# Designing a minibinder for RuvC

Target sequence: MKNNPIIIGIDPGYDRVGLAIGQKDGQNWQIMAHACIQTDKKAHLFARYAQIAEELEKLILKYKVTEAGIESLFWFKNKSTALDVSEARGIIIATLLRQGIKISEYTPLQIKQSLTGYGRADKKAVEKMVRMELTLEGKIIDDTIDALATMICHECSRKLKL

Starting binder sequence: SEFERRMRELAALMRAAKAAGTEEGREALAELRTEYKRAFFEGIMAGEPNTDYYSSEYYRILN

A model of the two together, with the target as the first chain:
């Protein structure tokens, strides 16, 4: 096997979609991008969804992504954002499928367990483990930590599916 | 503390494995990285102080 796939981790939020694109080579990661797609809250909702799809497709093509991990949908504590997050996930998934990308869903428990071996790590512990796994000292990654964690989880989990 | 001693031992082994420049050294380093990460997480969960020092040390050894 020559190279591991280039994978994307996705954290669909209310206003913004967190993403991380990378490839693991042996024990080392190459991080190609980590950013958030932010949509204009004043724009028409369908225009915001089109923006998400267009920007995601550009990144998939630019970095030649072939596999994706996405955080699974939870029962929401905040009703006002639950439908918007669900619709954004639908658009992200459709965009990935049209590009032929293999998609896997992960719960927060699975993501935490892949980083720490335990499903009950707090957010601070998760961040420290993401920084250590990716060898990221001092870089500003706070808006993309969950996407980075999902990317790591997918990499750890993808081989077990075979 | 036991945590501090263990982390220093692992760091020293990682430095030696990296410095060797051999395939055996690279294989040993891969296992040592796994052990370091596990010990580090155990320290975090136990509430050990100064964990940022050991994450920074890990980064310095590998870069």

The target is the crossover junction endodeoxyribonuclease RuvC from candidate-phyla bacteria. The 63-residue binder uses its second and third helices to cover a helical patch that includes target Lys128, Met129 and Met132, reaching Gln27 and Asn28 alongside. All structures and binding effects here are computed predictions, with no experimental measurements behind them.

Each substitution is made in the binder, starting from the working design, which is the best so far.

## Variant 1

Problem: Is it correct to say that Lys37His is predicted to outperform the working design?

Solution: No, it is predicted to underperform. Lys37, in helix 2, lies against target Met132 and forms a salt bridge with Glu133. The variant cannot be placed reliably, perhaps because a short, polar ring poorly replaces lysine's hydrocarbon stem.

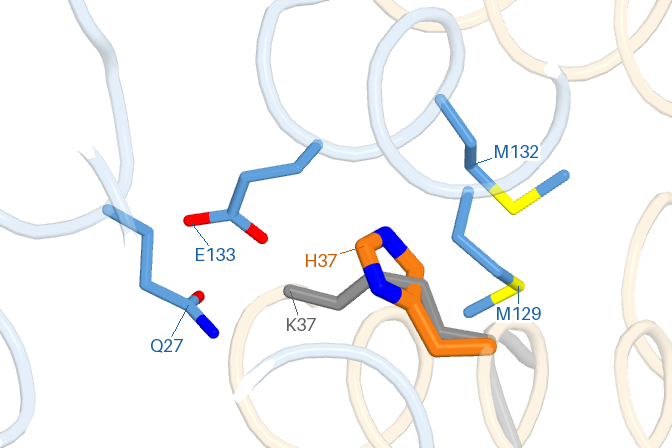
Lys37His near target Met129, Met132 and Glu133, with the old side chain gray, the new one orange and target residues blue. The close-ups each come from a single predicted structure, whose polar contacts are dashed; the description keeps to bonds found in a majority of the models.

## Variant 2

Problem: Could Ala30Ser + Lys37Leu give the binder a tighter hold?

Solution: No, the predicted hold stays similar. In helix 2, Ser30 touches target Gln27 as alanine does, while Leu37 keeps the Met132 contact but loses the salt bridge. Binder Arg33 trades its Asn28 hydrogen bond for one to the Glu133 backbone, among other shifts that may balance out.

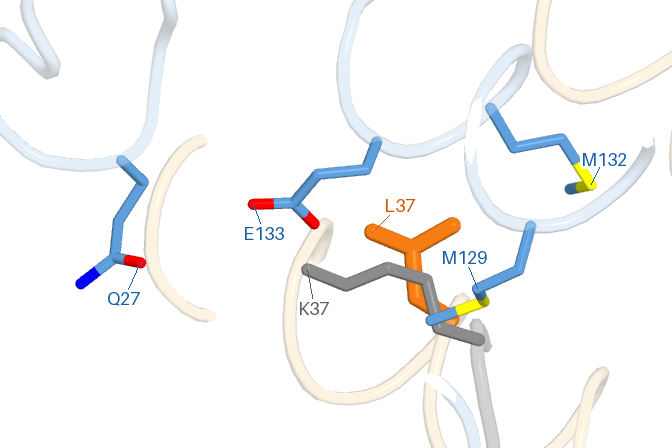
Lys37Leu near target Met129, Met132 and Glu133.

## Variant 3

Problem: What is the expected affinity change for Phe40His?

Solution: A predicted decrease. Phe40, in helix 2, nestles among target Lys128, Met129 and Met132. Histidine leaves the binding mode uncertain, and is probably too polar for this greasy surface.

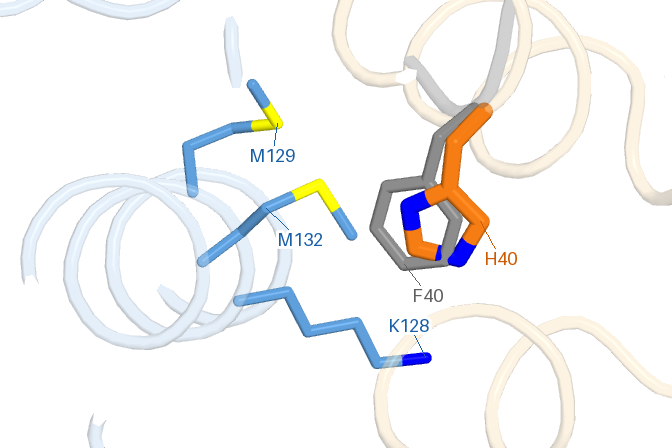
Phe40His, laid onto the earlier design's pose, with target Lys128, Met129 and Met132.

## Variant 4

Problem: Does Lys37Ile improve or worsen predicted binding?

Solution: Neither; it looks neutral. Ile37 gives up the salt bridge but touches both target Met129 and Met132, while neighboring contacts rearrange. Together with leucine and histidine, this suggests that an aliphatic surface matters more here than charge.

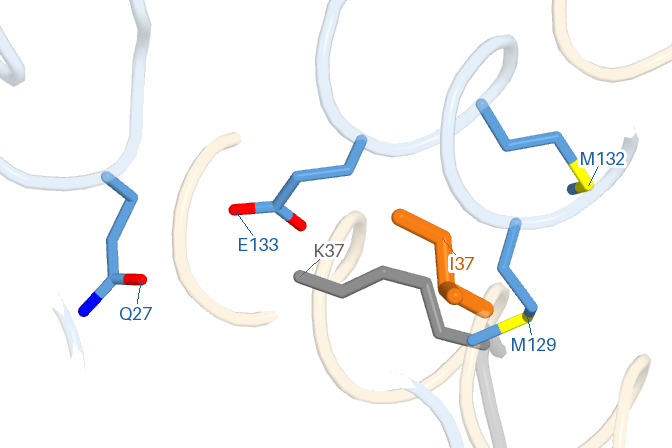
Lys37Ile near target Met129, Met132 and Glu133.

## Variant 5

Problem: Does Ser56Gln retain less affinity than the working design?

Solution: No, its predicted affinity is about the same. Ser56, in helix 3, hydrogen-bonds to target Glu137, whereas glutamine finds no lasting partner. That bond appears dispensable.

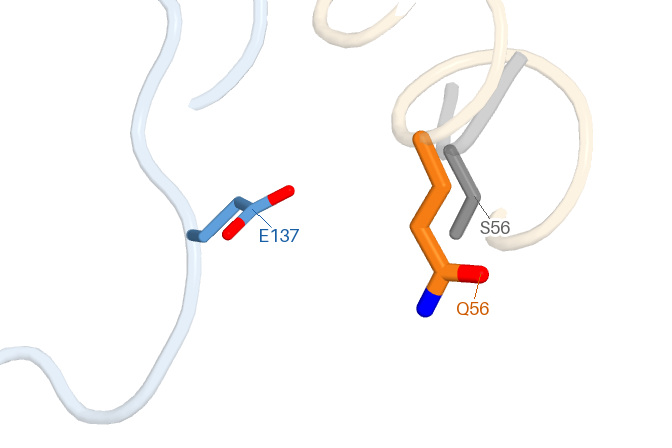
Ser56Gln beside target Glu137.

## Variant 6

Problem: Is Arg33Asn + Leu62Ser predicted to outperform the working design?

Solution: No, it is predicted to bind less well. Arg33, in helix 2, hydrogen-bonds to target Asn28 and the Gln27 backbone, while Leu62, in helix 3, has no consistent target contact. No dependable complex emerges. Asparagine may be too short, though this pair cannot separate the two effects.

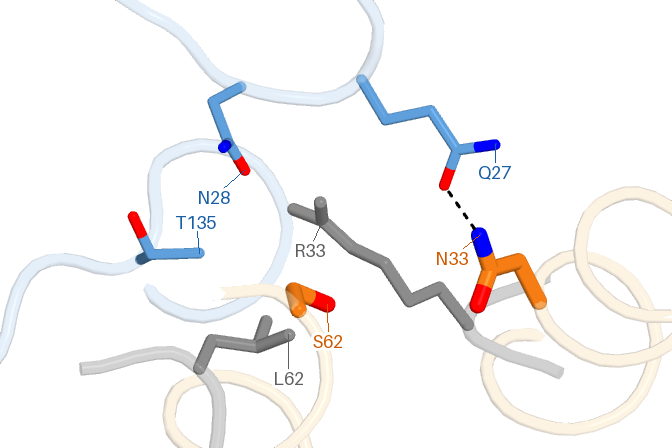
Arg33Asn + Leu62Ser with target Gln27, Asn28 and Thr135.

## Variant 7

Problem: Could Lys37Arg + Phe40Trp tighten the binder's hold?

Solution: No, the predicted hold is looser. Both original residues rest against target Met132, and the variant's placement is unclear. The charge and aromatic character survive, so added bulk may crowd this patch, but either substitution could be responsible.

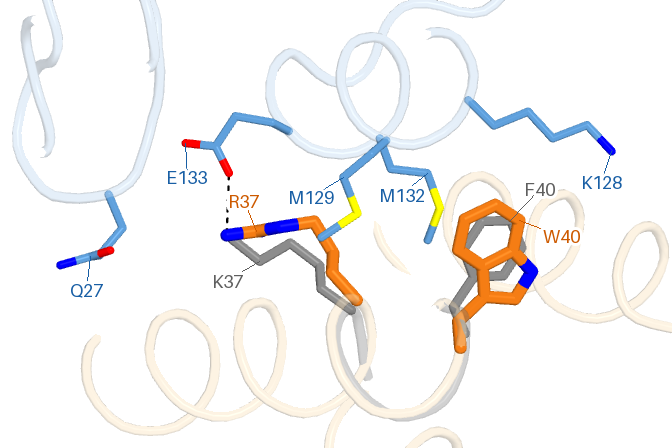
Lys37Arg + Phe40Trp near target Lys128, Met129, Met132 and Glu133.

## Variant 8

Problem: What affinity change is expected for Arg33Glu?

Solution: A predicted decrease, with no well-defined binding mode. Glutamate is shorter than arginine and its charged side chain cannot donate hydrogen bonds, so it probably cannot maintain the links to target Gln27 and Asn28.

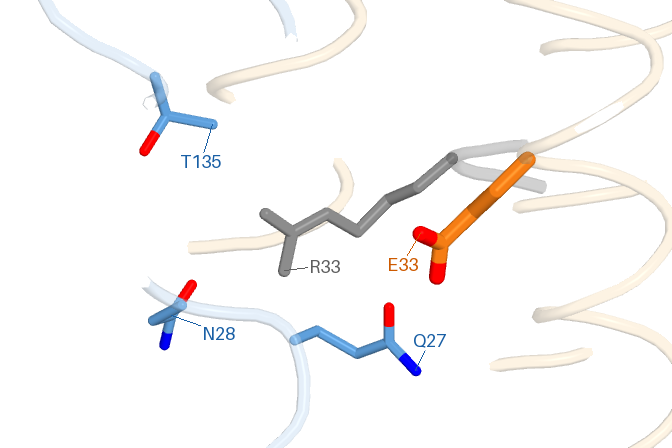
Arg33Glu near target Gln27, Asn28 and Thr135.

## Variant 9

Problem: Does Phe41Met improve or worsen binding?

Solution: It improves predicted binding. Phe41, in helix 2, contacts target Thr116, Tyr118, Ala121 and Met129, and methionine keeps all but Ala121. The contacts alone do not explain the gain, though a flexible chain may fit better than a rigid ring. Phe41Met enters the working design.

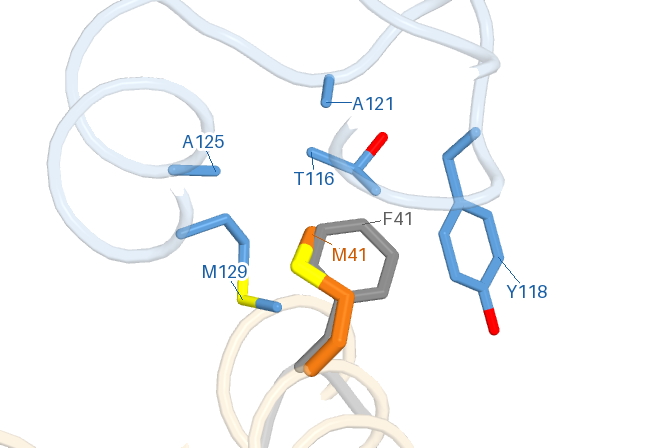
Phe41Met among target Thr116, Tyr118, Ala121, Ala125 and Met129.

## Variant 10

Problem: Does Arg33Asn retain less affinity than the working design?

Solution: Yes, it is predicted to retain less, and its position on the target is unresolved. Asparagine therefore hurts even without Leu62Ser. As with glutamate, the likely cause is losing arginine's long reach to target Gln27 and Asn28.

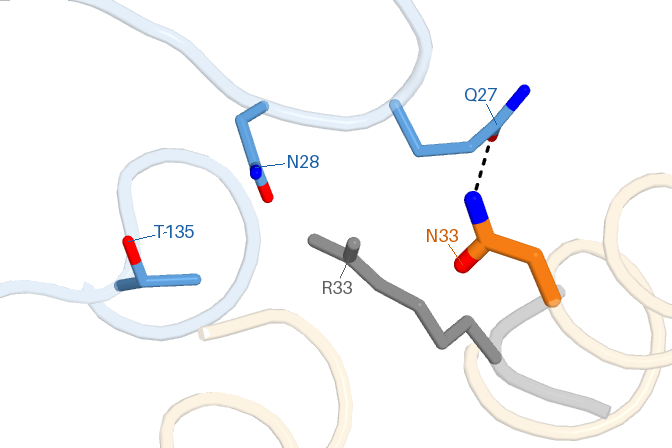
Arg33Asn near target Gln27, Asn28 and Thr135.

## Variant 11

Problem: Is it correct to expect Ala30Tyr + Thr51Trp to outperform the working design?

Solution: No, it is predicted to underperform by a wide margin. Ala30 sits against target Gln27, and Thr51, in helix 3, hydrogen-bonds to Lys128. No reliable arrangement is found; either large ring might obstruct the fit.

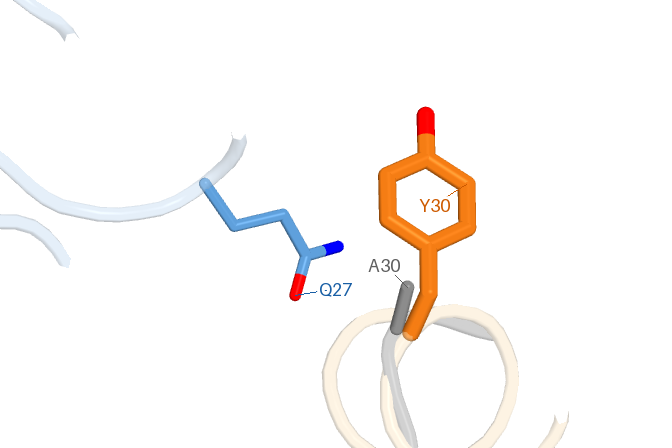
Ala30Tyr beside target Gln27.

## Variant 12

Problem: Could Phe40His + Met45Phe give a tighter hold?

Solution: No, the predicted hold is far looser, and the complex is poorly defined. Histidine again puts polarity against the target's methionines, while a rigid ring replaces Met45, which touches target Tyr118 from helix 2. Phe40His alone hurts the starting design, so Met45Phe's share is uncertain.

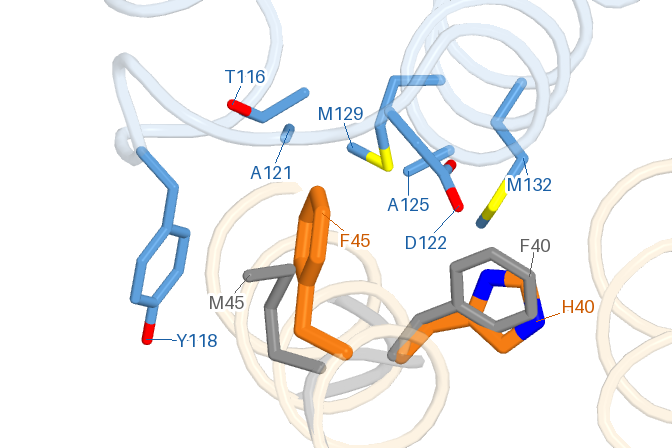
Phe40His + Met45Phe, laid onto the earlier design's pose, near target Tyr118, Ala121, Met129 and Met132.

## Variant 13

Problem: What is the expected affinity change for Phe40Val + Ser55Trp?

Solution: A large predicted decrease. Phe40 and Ser55, the latter in helix 3, both touch target Met132, and the variant has no clear placement. Valine may underfill the ring's space, tryptophan may overfill serine's, or both.

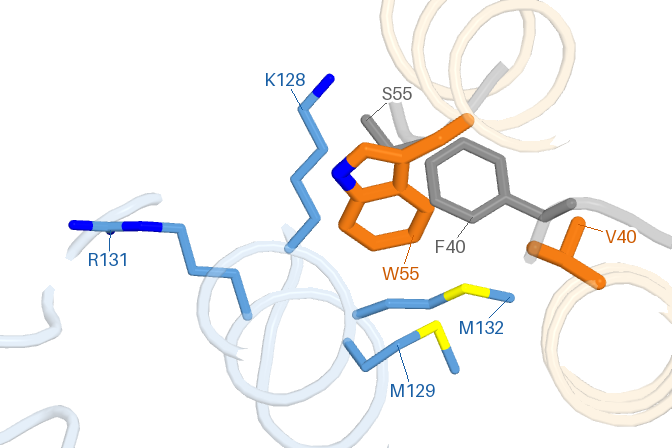
Phe40Val + Ser55Trp with target Lys128, Met129, Arg131 and Met132.

## Variant 14

Problem: Does Ser55Leu + Tyr59Arg improve or worsen binding?

Solution: It greatly improves predicted binding. Where serine touches only target Met132, Leu55 also reaches Lys128 and Arg131, plausibly covering their hydrocarbon stems. Tyr59, in helix 3, lies against Arg131, Met132, Thr135 and Glu137; Arg59 keeps the Thr135 contact and hydrogen-bonds to the backbones of Arg131 and Leu136. Binder Ala30 and Arg33 also gain hydrogen bonds to Gln27. The credit belongs to the pair, and both are carried forward.

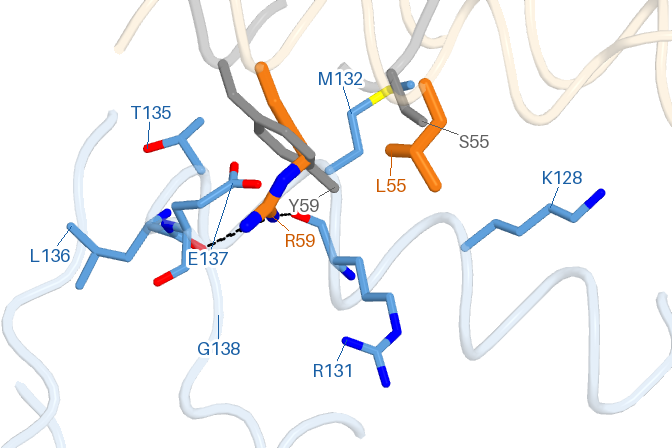
Ser55Leu + Tyr59Arg near target Lys128, Arg131, Met132, Thr135 and Leu136.

## Variant 15

Problem: Does Asn63Leu retain less affinity than the working design?

Solution: No, it is predicted to hold more. Asn63, at the binder's C-terminal tip, only grazes target Thr135, whereas leucine settles against Leu136, a hydrophobic pairing that probably helps. Binder Arg59 gains a hydrogen bond to the Thr135 backbone, and Ile44 takes up the Lys128 contact that Leu55 loses. Asn63Leu joins the working design.

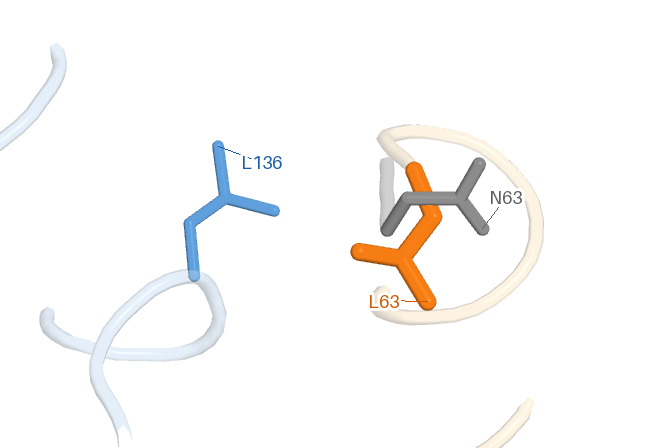
Asn63Leu beside target Leu136.

## Variant 16

Problem: Is Arg6Leu predicted to outperform the working design?

Solution: No, it is predicted to underperform. Position 6 lies in helix 1, and neither residue engages the target, so interface contacts do not explain the loss.

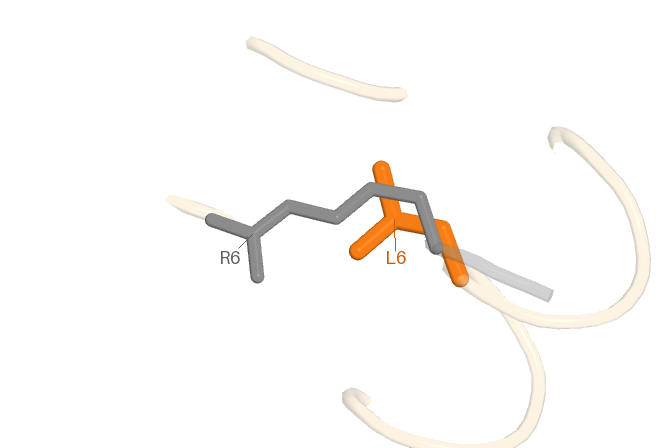
Arg6Leu, with no target residue close enough to draw.

## Variant 17

Problem: Could Asp52Val + Leu63Gln give a tighter hold?

Solution: No, the predicted hold is far looser. Valine removes Asp52's salt bridge from helix 3 to target Lys128, and glutamine gives up the hydrophobic contact with Leu136. Neither finds a new partner, although binder Arg59 now leans on Thr135. Both losses may contribute.

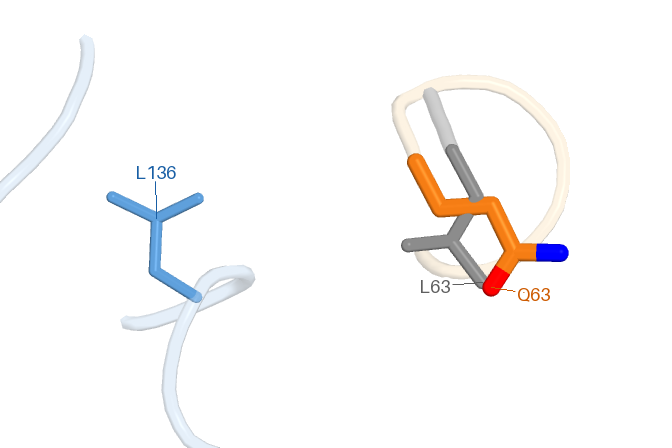
Leu63Gln beside target Leu136.

## The final design

The best design is variant 15, carrying Phe41Met + Ser55Leu + Tyr59Arg + Asn63Leu. It is predicted to bind far better than the starting design, with a confidently modelled interface.

Final binder sequence: SEFERRMRELAALMRAAKAAGTEEGREALAELRTEYKRAFMEGIMAGEPNTDYYLSEYRRILL

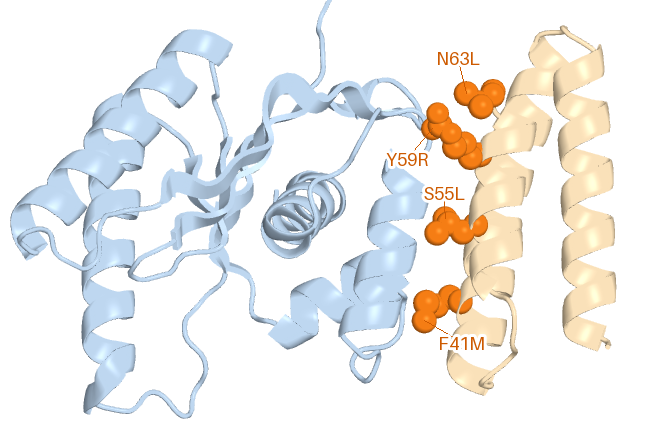
The whole final complex, with the target pale blue, the binder pale orange and side chains that differ from the start as orange spheres.

## What this target wants

The predictions favor hydrophobic cover for the patch around target Met129 and Met132. Binder Phe40 sits at its center, with flexible Met41 reaching toward Thr116 and Tyr118. Position 37 accepts lysine or an aliphatic side chain. Along helix 3, the favored pairing is Leu55 against target Arg131 and Met132 with Arg59 bonding to the target backbone, followed by terminal Leu63 against Leu136.

Among polar contacts, the predictions favor keeping Arg33 for target Gln27 and Asn28. Binder Thr51 and Asp52, which engage Lys128, also seem worth keeping, though each is changed only in a pair. The Ser56 hydrogen bond and Lys37 salt bridge appear optional.

The predictions disfavor histidine at 37 or 40, asparagine or glutamate at 33, and leucine at the distant position 6. Every variant adding tryptophan, tyrosine or phenylalanine also fares worse, but always alongside another substitution, so extra aromatic bulk is only a suspected liability.